Side chain changes in an antibody Fv against a MoaD/ThiS family protein

The target was a MoaD/ThiS family protein from a Candidatus Lokiarchaeota archaeon. Its site combined a largely hydrophobic patch of strands with neighbouring loops rich in polar and charged residues.

Target sequence: MIMKVEILYFADFKDITGKDREFLELKENTVEGLTSEILSKYNPLKNLIWDEEIKKLKGNISIVINDKLITDKNKGETELIDGDKVAFLLPFAGG

Starting Fv: VH: QVQLVQSGGGLVKPGGSLRLSCAASGFTFSRNIMSWIRQAPGKGLEWVSDIDLGDGDTEYADFVKGRLTISRDNVKNSMYLHMNSLRVEDTAVYYCARGLFSLDVWGQGTLVTVSA VL: EIVMTQSPGTLSLSPGETATLSCRASQMVFGIGVAWYQQRRGQAPRLLIYGASIRDTDTPDRFRGSGSGTDFILTISRLEPEDFAVYYCQYLLNGVITFGQGTKLEIK

Computed backbone of the complex, before any changes:
């Protein structure tokens, strides 16, 4: 089954992607699966959100799923389902 | 299509009770946060309460003081506002809405009138 | 407690003009928690802008949100008759939603 999620782009994400939002089809039904899709499509996002040493999302990145803030260290393992709305938050969103 | 349909409401005397209902369709109900917003006649919007439909976690405005209770039924895809010890100042149109950072879907509103 | 102050209270303009509506927070806020709503007479509010500047799917491109820190602006270009309504800003802090008192945009 092909799963689609809506991803929202704020601040630097919008600048890099050129979009406010996007619908993406996921092969893996997790936040890390979503992360893999957007990093393959927009390589510069890697510098904002990805920790190459541990191969996980940076610890200071927060995830919002359907307006619920996810702060767990295992946030990348969080399951997504069709129709979920997801955003990544940077630590200093004062802009 | 995403939709919130409200029911309940009406005229009650001070001290009375009512239950407002908000039935949802077109989205995965238990994956969302929902809110109650009220608007007194001729006045602005005022947040009442929200609930995480998944884990049941709730938040209430200070003026509620235990008189209003939010709940959900994930089988019926419905959210409720249980209103007790109602006062004249609770007279308002009550809206249910989906979200927290942004309220992206709204019900049509339900009038509650509290009058002696 | 945080206060959201909208100005002006009432704005009288003609179709085709540009409206500028202000929302000021009593303390610093994050843009992701800032939204704008339109409420036409006799109707429920509807979302226009979220994340301070992102238009909701059905929001015409003549609506633009901007601002940061304590000051947020909704600009409505090329006013249409249906744009004459009340506008509310919203701010989210610690699970609590606060609305501004509203700006009424009325036809001159």

Every structure and binding outcome here came from prediction, and none was measured. Binder residues carry H: or L: for the heavy or light chain, and residues without a prefix belong to the target. Numbering runs sequentially along each chain and follows no antibody scheme.

At the start, CDR-H3 held target D67 through backbone hydrogen bonds, H:D52 and H:D55 formed salt bridges with K68, and H:R31 paired with D84. On the light side, L:I32 rested against F10 and L89, while L:Y50, L:R55 and L:T57 hydrogen bonded to R21. Each mutant was made from the current lead and compared with it.

With H:G99->V and L:Y50->N in place, the binder was predicted to underperform the starting design, which remained the lead. H:G99 in CDR-H3 had only grazed D67, whereas the framework residue L:Y50 had lain against L8 and hydrogen bonded to R21. The mutant could not be placed reliably on the target. Asparagine may have been too short to replace the tyrosine, or valine may have strained the loop, but the two effects could not be separated.

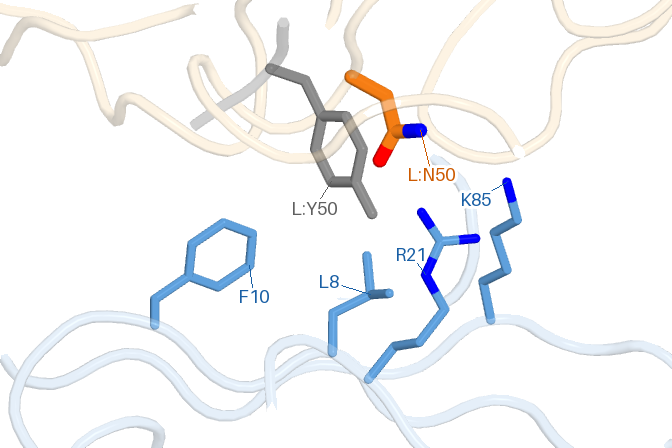
L:Y50->N, with the old side chain in gray, the new one in orange, and target L8, F10, R21 and K85 in blue. Only one of the repeated predictions is pictured each time, with dashes for its possible hydrogen bonds; a bond that most other predictions lack is treated as absent in the text.

Scoring of H:N32->Y with L:V29->I placed the mutant about level with the current lead in predicted binding, and it was not kept. In CDR-H1, tyrosine turned a glancing contact with N66 into real packing, while position L:29 in CDR-L1 had no consistent contact either way. The salt bridge from H:D55 to K68 disappeared, perhaps offsetting the added packing.

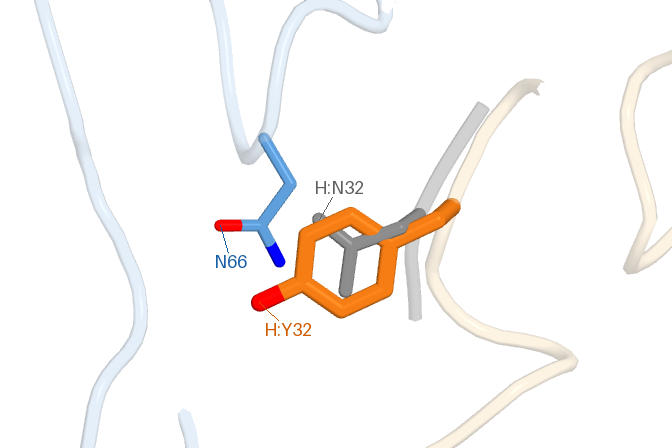
H:N32->Y beside target N66.

Predicted affinity for the mutant combining H:N32->Y and L:F30->N went up, and it became the current lead. The tyrosine again packed against N66, and the H:D55 salt bridge was again lost. This time L:N30 in CDR-L1 settled against F92, where the phenylalanine had made no lasting contact, and H:S102 gained a hydrogen bond to D67. Comparison with the previous mutant pointed toward L:N30 as the useful difference, although it was never tested alone.

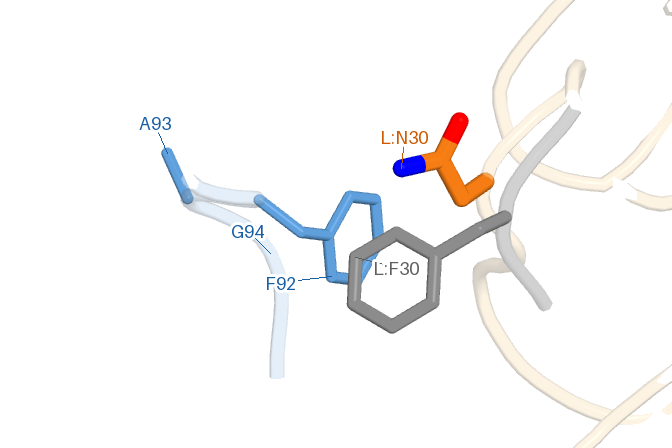
L:F30->N with target F92, A93 and G94.

The mutant carrying L:G51->D and L:I54->V was predicted to lose a great deal of affinity and was dropped. In the lead's CDR-L2, L:G51 had brushed F10 and L:I54 had packed against F10 and D20. No dependable pose emerged for the mutant. Plausibly, aspartate put a poorly solvated charge beside an aromatic ring, while the shorter valine gave up some packing.

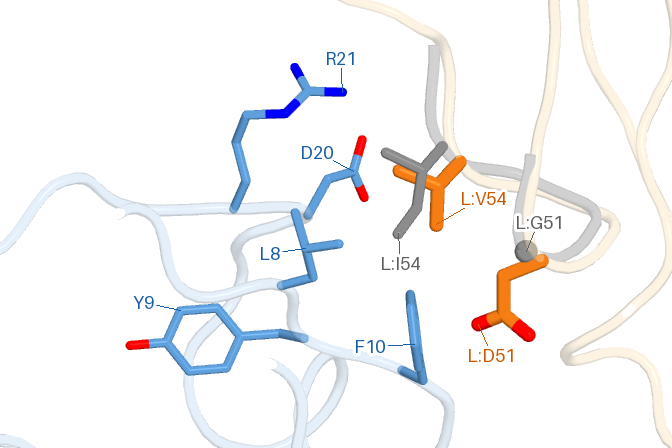
L:I54->V and L:G51->D with target L8, Y9, F10, D20 and R21.

With H:L53->W in place, the binder outperformed the current lead in the prediction, and the change was carried forward. The leucine in CDR-H2 had made no stable contact. Tryptophan packed against I65, N66, K68 and I70, hydrogen bonded to the backbone of I65 and N66, and made a backbone hydrogen bond to K68. An indole offers both a broad surface and an NH donor, which probably suited this mix of greasy side chains and accessible backbone. Elsewhere, H:I33 picked up D67 and the H:D55 salt bridge returned, while the extra H:S102 hydrogen bond and a salt bridge from H:D104 to K85 were lost.

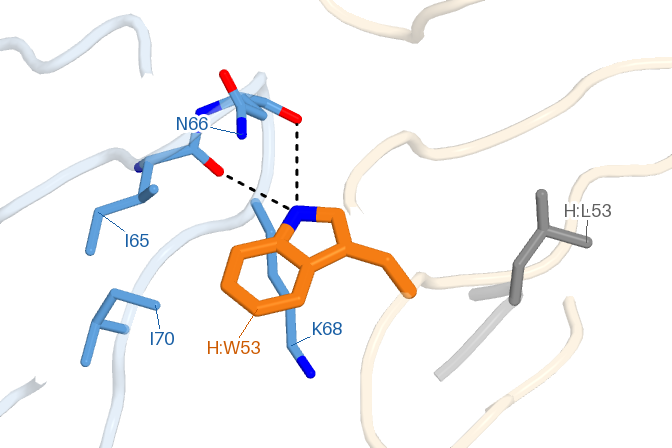
H:L53->W with target I65, N66, K68 and I70.

Scoring of H:W53->I with H:F101->G put predicted binding far below the current lead. Besides the tryptophan, this removed the CDR-H3 ring that had lain against V64 and D67. The modelled complex was too uncertain to read new contacts from. Losing both aromatic surfaces was a likely cause, and glycine may also have loosened the loop that held D67.

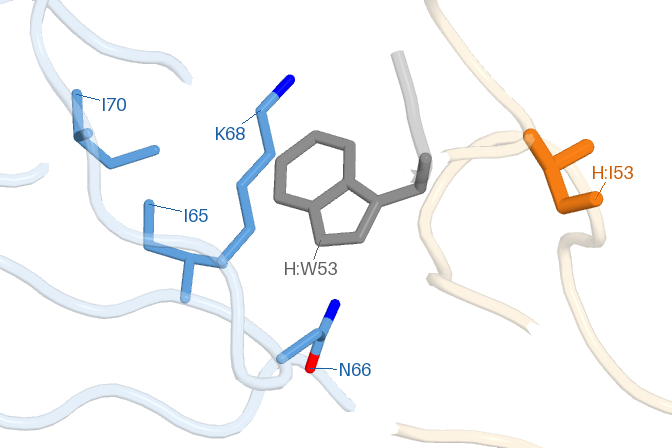
H:W53->I with target I65, N66, K68 and I70.

Predicted affinity for the H:L100->N and H:F101->E mutant went down sharply. Both positions kept their backbone hydrogen bonds to D67, but the packing against V64 vanished and the glutamate sat close to the like charge of D67. Repulsion and lost hydrophobic contact were the likeliest explanation, though the asparagine's share was unknown. L:T57 also let go of R21, and new contacts from H:T28 to I81 and L:Y50 to E6 did not make up the difference.

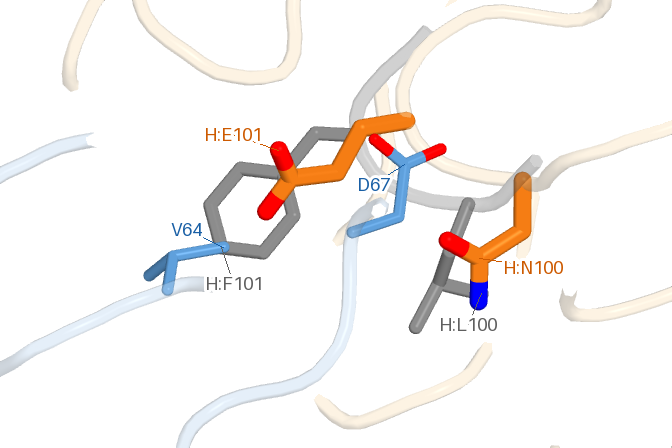
H:F101->E and H:L100->N with target V64 and D67.

The H:L100->V and H:S102->Y mutant was expected to lose affinity, so the lead stood. Valine kept the backbone hydrogen bond to D67 and added packing there. Tyrosine reached L8 but gave up the backbone hydrogen bond that serine had made to D67. H:D104 regained its salt bridge with K85, yet the positive H:R98 also came near that lysine, and H:W53 slipped off I70. The bulkier ring may have shifted the heavy chain's fit.

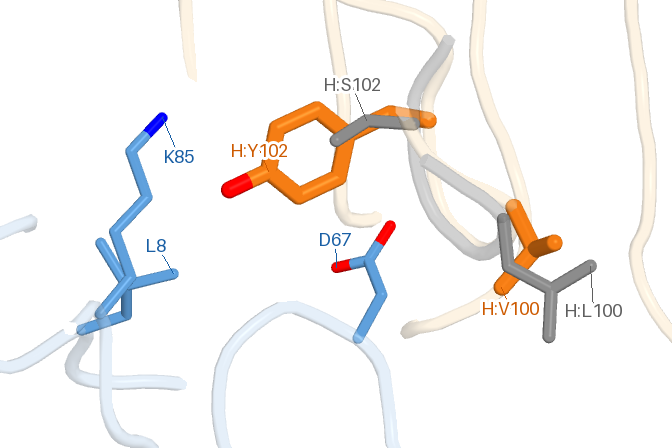
H:S102->Y and H:L100->V with target L8, D67 and K85.

With H:W53->A and L:N30->E in place, the binder was predicted to fall far short of the current lead. Alanine retained only a faint touch on K68 from the tryptophan's whole network, whereas glutamate still packed against F92. The links from H:D55 to K68 and L:T57 to R21 were lost, with some gains elsewhere at D67, K85 and F10. The contacts implicated the missing indole, without excluding a cost from the new charge.

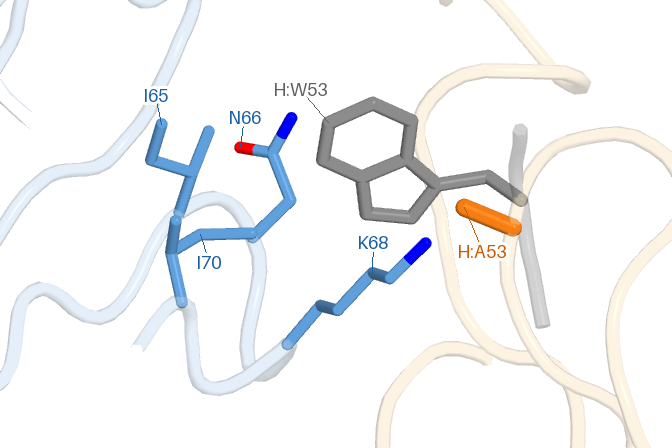
H:W53->A with target I65, N66, K68 and I70.

Scoring of H:R31->L with L:Y50->W placed computed binding far below the current lead. In CDR-H1, the arginine had paired with D84, packed against I81 and hydrogen bonded to N66 and the E79 backbone, while L:Y50 had hydrogen bonded to R21. The mutant had no trustworthy pose. Leucine cannot form a salt bridge and tryptophan lacks the tyrosine hydroxyl, so either change could have hurt.

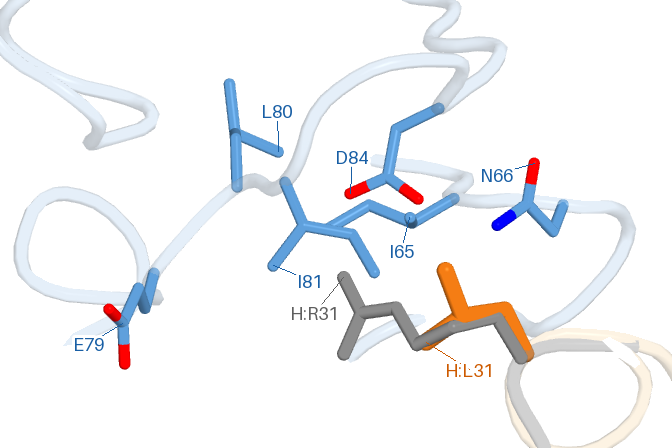
H:R31->L, with the mutant laid onto the earlier design's pose, near target N66, E79, I81 and D84.

Predicted affinity for the L:I32->F and L:L92->A mutant went up, making it the current lead. Phenylalanine in CDR-L1 kept the isoleucine's contacts with F10 and L89 and extended to V64 and A87. Position L:92 in CDR-L3 had no persistent contact before or after. H:L100 gained packing against D67, while L:I54 left F10 and L:T57 left R21. Fuller coverage of the hydrophobic strands was the natural reading, although an indirect effect of the alanine remained possible.

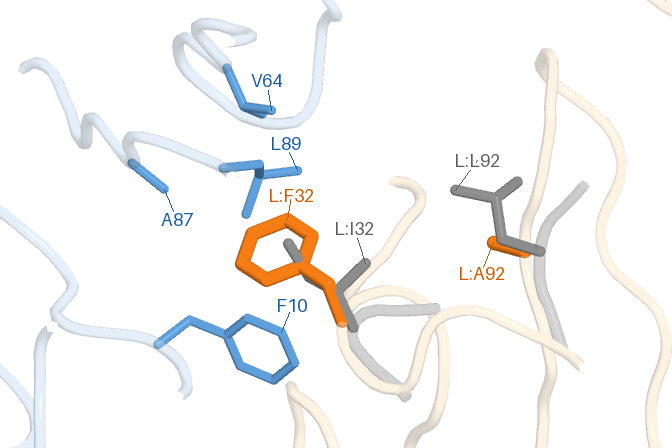
L:I32->F and L:L92->A with target F10, V64, A87 and L89.

The H:S102->I and L:G31->R mutant was predicted to lose affinity and was set aside. Isoleucine kept the backbone hydrogen bond to D67 and packed against it. In CDR-L1, glycine had just skimmed F10, and arginine found no steady partner. L:Y50 and L:I54 gained contact with F10, but H:W53 lost I70, H:L100 lost its D67 packing and L:F32 lost A87. H:R98 again approached K85, as it had with tyrosine at H:102, suggesting that bulk there disturbed the surrounding fit.

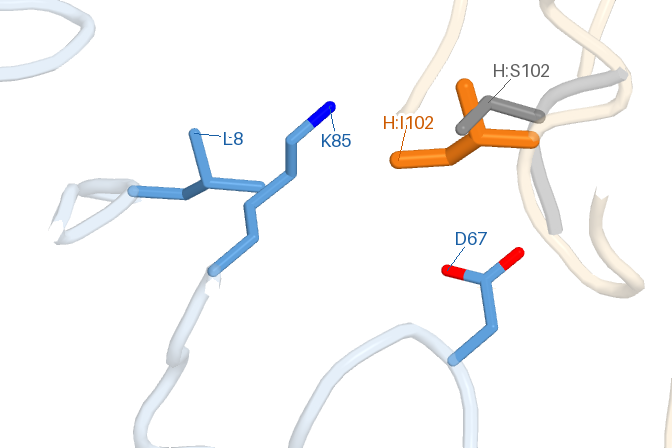
H:S102->I with target L8, D67 and K85.

With H:R31->K alone in place, the modelled binder underperformed the current lead. Lysine preserved the backbone hydrogen bond to N66, the packing against I81 and the salt bridge with D84, so the contacts did not explain the drop. Arginine's flat guanidinium group may simply have made those interactions with better geometry.

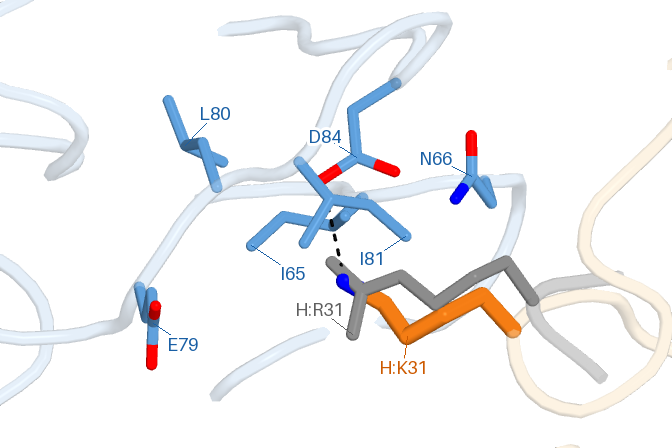
H:R31->K near target N66, E79, I81 and D84.

Scoring of L:M28->L left predicted binding about level with the current lead, and the change was not adopted. Methionine in CDR-L1 had lightly touched F92 and G94, and leucine lay against G95 instead. Trading contacts along the target's probably flexible tail seemed to matter little.

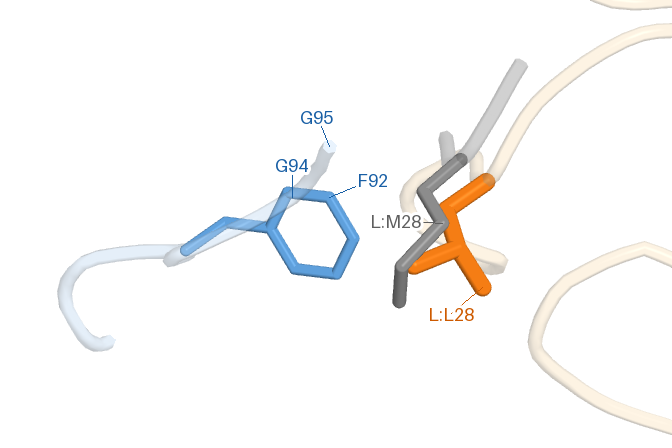
L:M28->L with target F92, G94 and G95.

Predicted affinity for the H:R31->N mutant went down, leaving the lead unchanged. Asparagine kept the N66 backbone hydrogen bond and the I81 packing, but the short, neutral side chain lost the D84 salt bridge. H:W53 also lost packing against N66 and H:L100 against D67, while H:T28 gained I81 and H:S102 a hydrogen bond to D67. Since lysine had also fallen short, charge alone was unlikely to account for arginine's advantage.

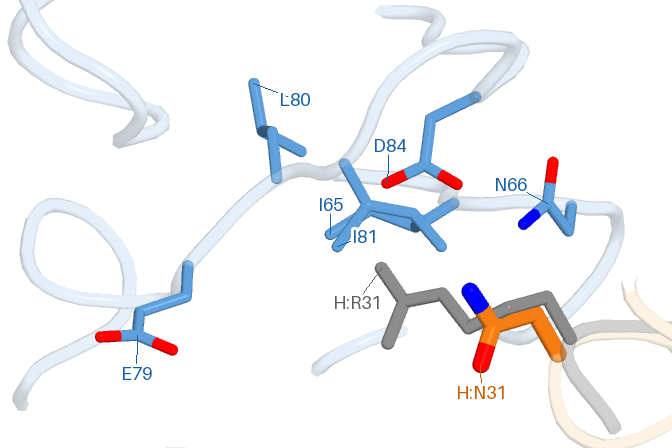
H:R31->N near target N66, E79, I81 and D84.

The best design overall carried H:N32->Y, H:L53->W, L:F30->N, L:I32->F and L:L92->A. It was predicted to bind far better than the start, with a confidently modelled interface.

Final Fv: VH: QVQLVQSGGGLVKPGGSLRLSCAASGFTFSRYIMSWIRQAPGKGLEWVSDIDWGDGDTEYADFVKGRLTISRDNVKNSMYLHMNSLRVEDTAVYYCARGLFSLDVWGQGTLVTVSA VL: EIVMTQSPGTLSLSPGETATLSCRASQMVNGFGVAWYQQRRGQAPRLLIYGASIRDTDTPDRFRGSGSGTDFILTISRLEPEDFAVYYCQYALNGVITFGQGTKLEIK

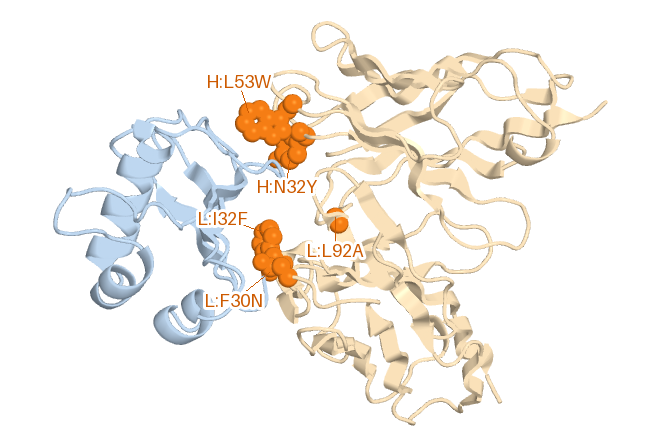
The whole final complex, with the target in pale blue, the binder in pale orange and the side chains that differ from the start as orange spheres.

Taken together, the predictions favored a binder that gripped the target's N66 to K68 loop with its heavy chain and covered the hydrophobic strands with its light chain. The firmest evidence, from single changes, supported tryptophan at H:53 along I65 to I70 and arginine at H:31 facing D84. Paired changes supported phenylalanine at H:101 and L:32 for the hydrophobic patch, asparagine at L:30 beside F92, tyrosine at L:50 beside L8 and R21, and a small serine at H:102, with the CDR-H3 backbone bonded to D67. The predictions argued against replacing H:R31, even with lysine, and, less directly, against shrinking the heavy chain's aromatic anchors, adding bulk at H:102, or placing acidic side chains next to D67 or F10.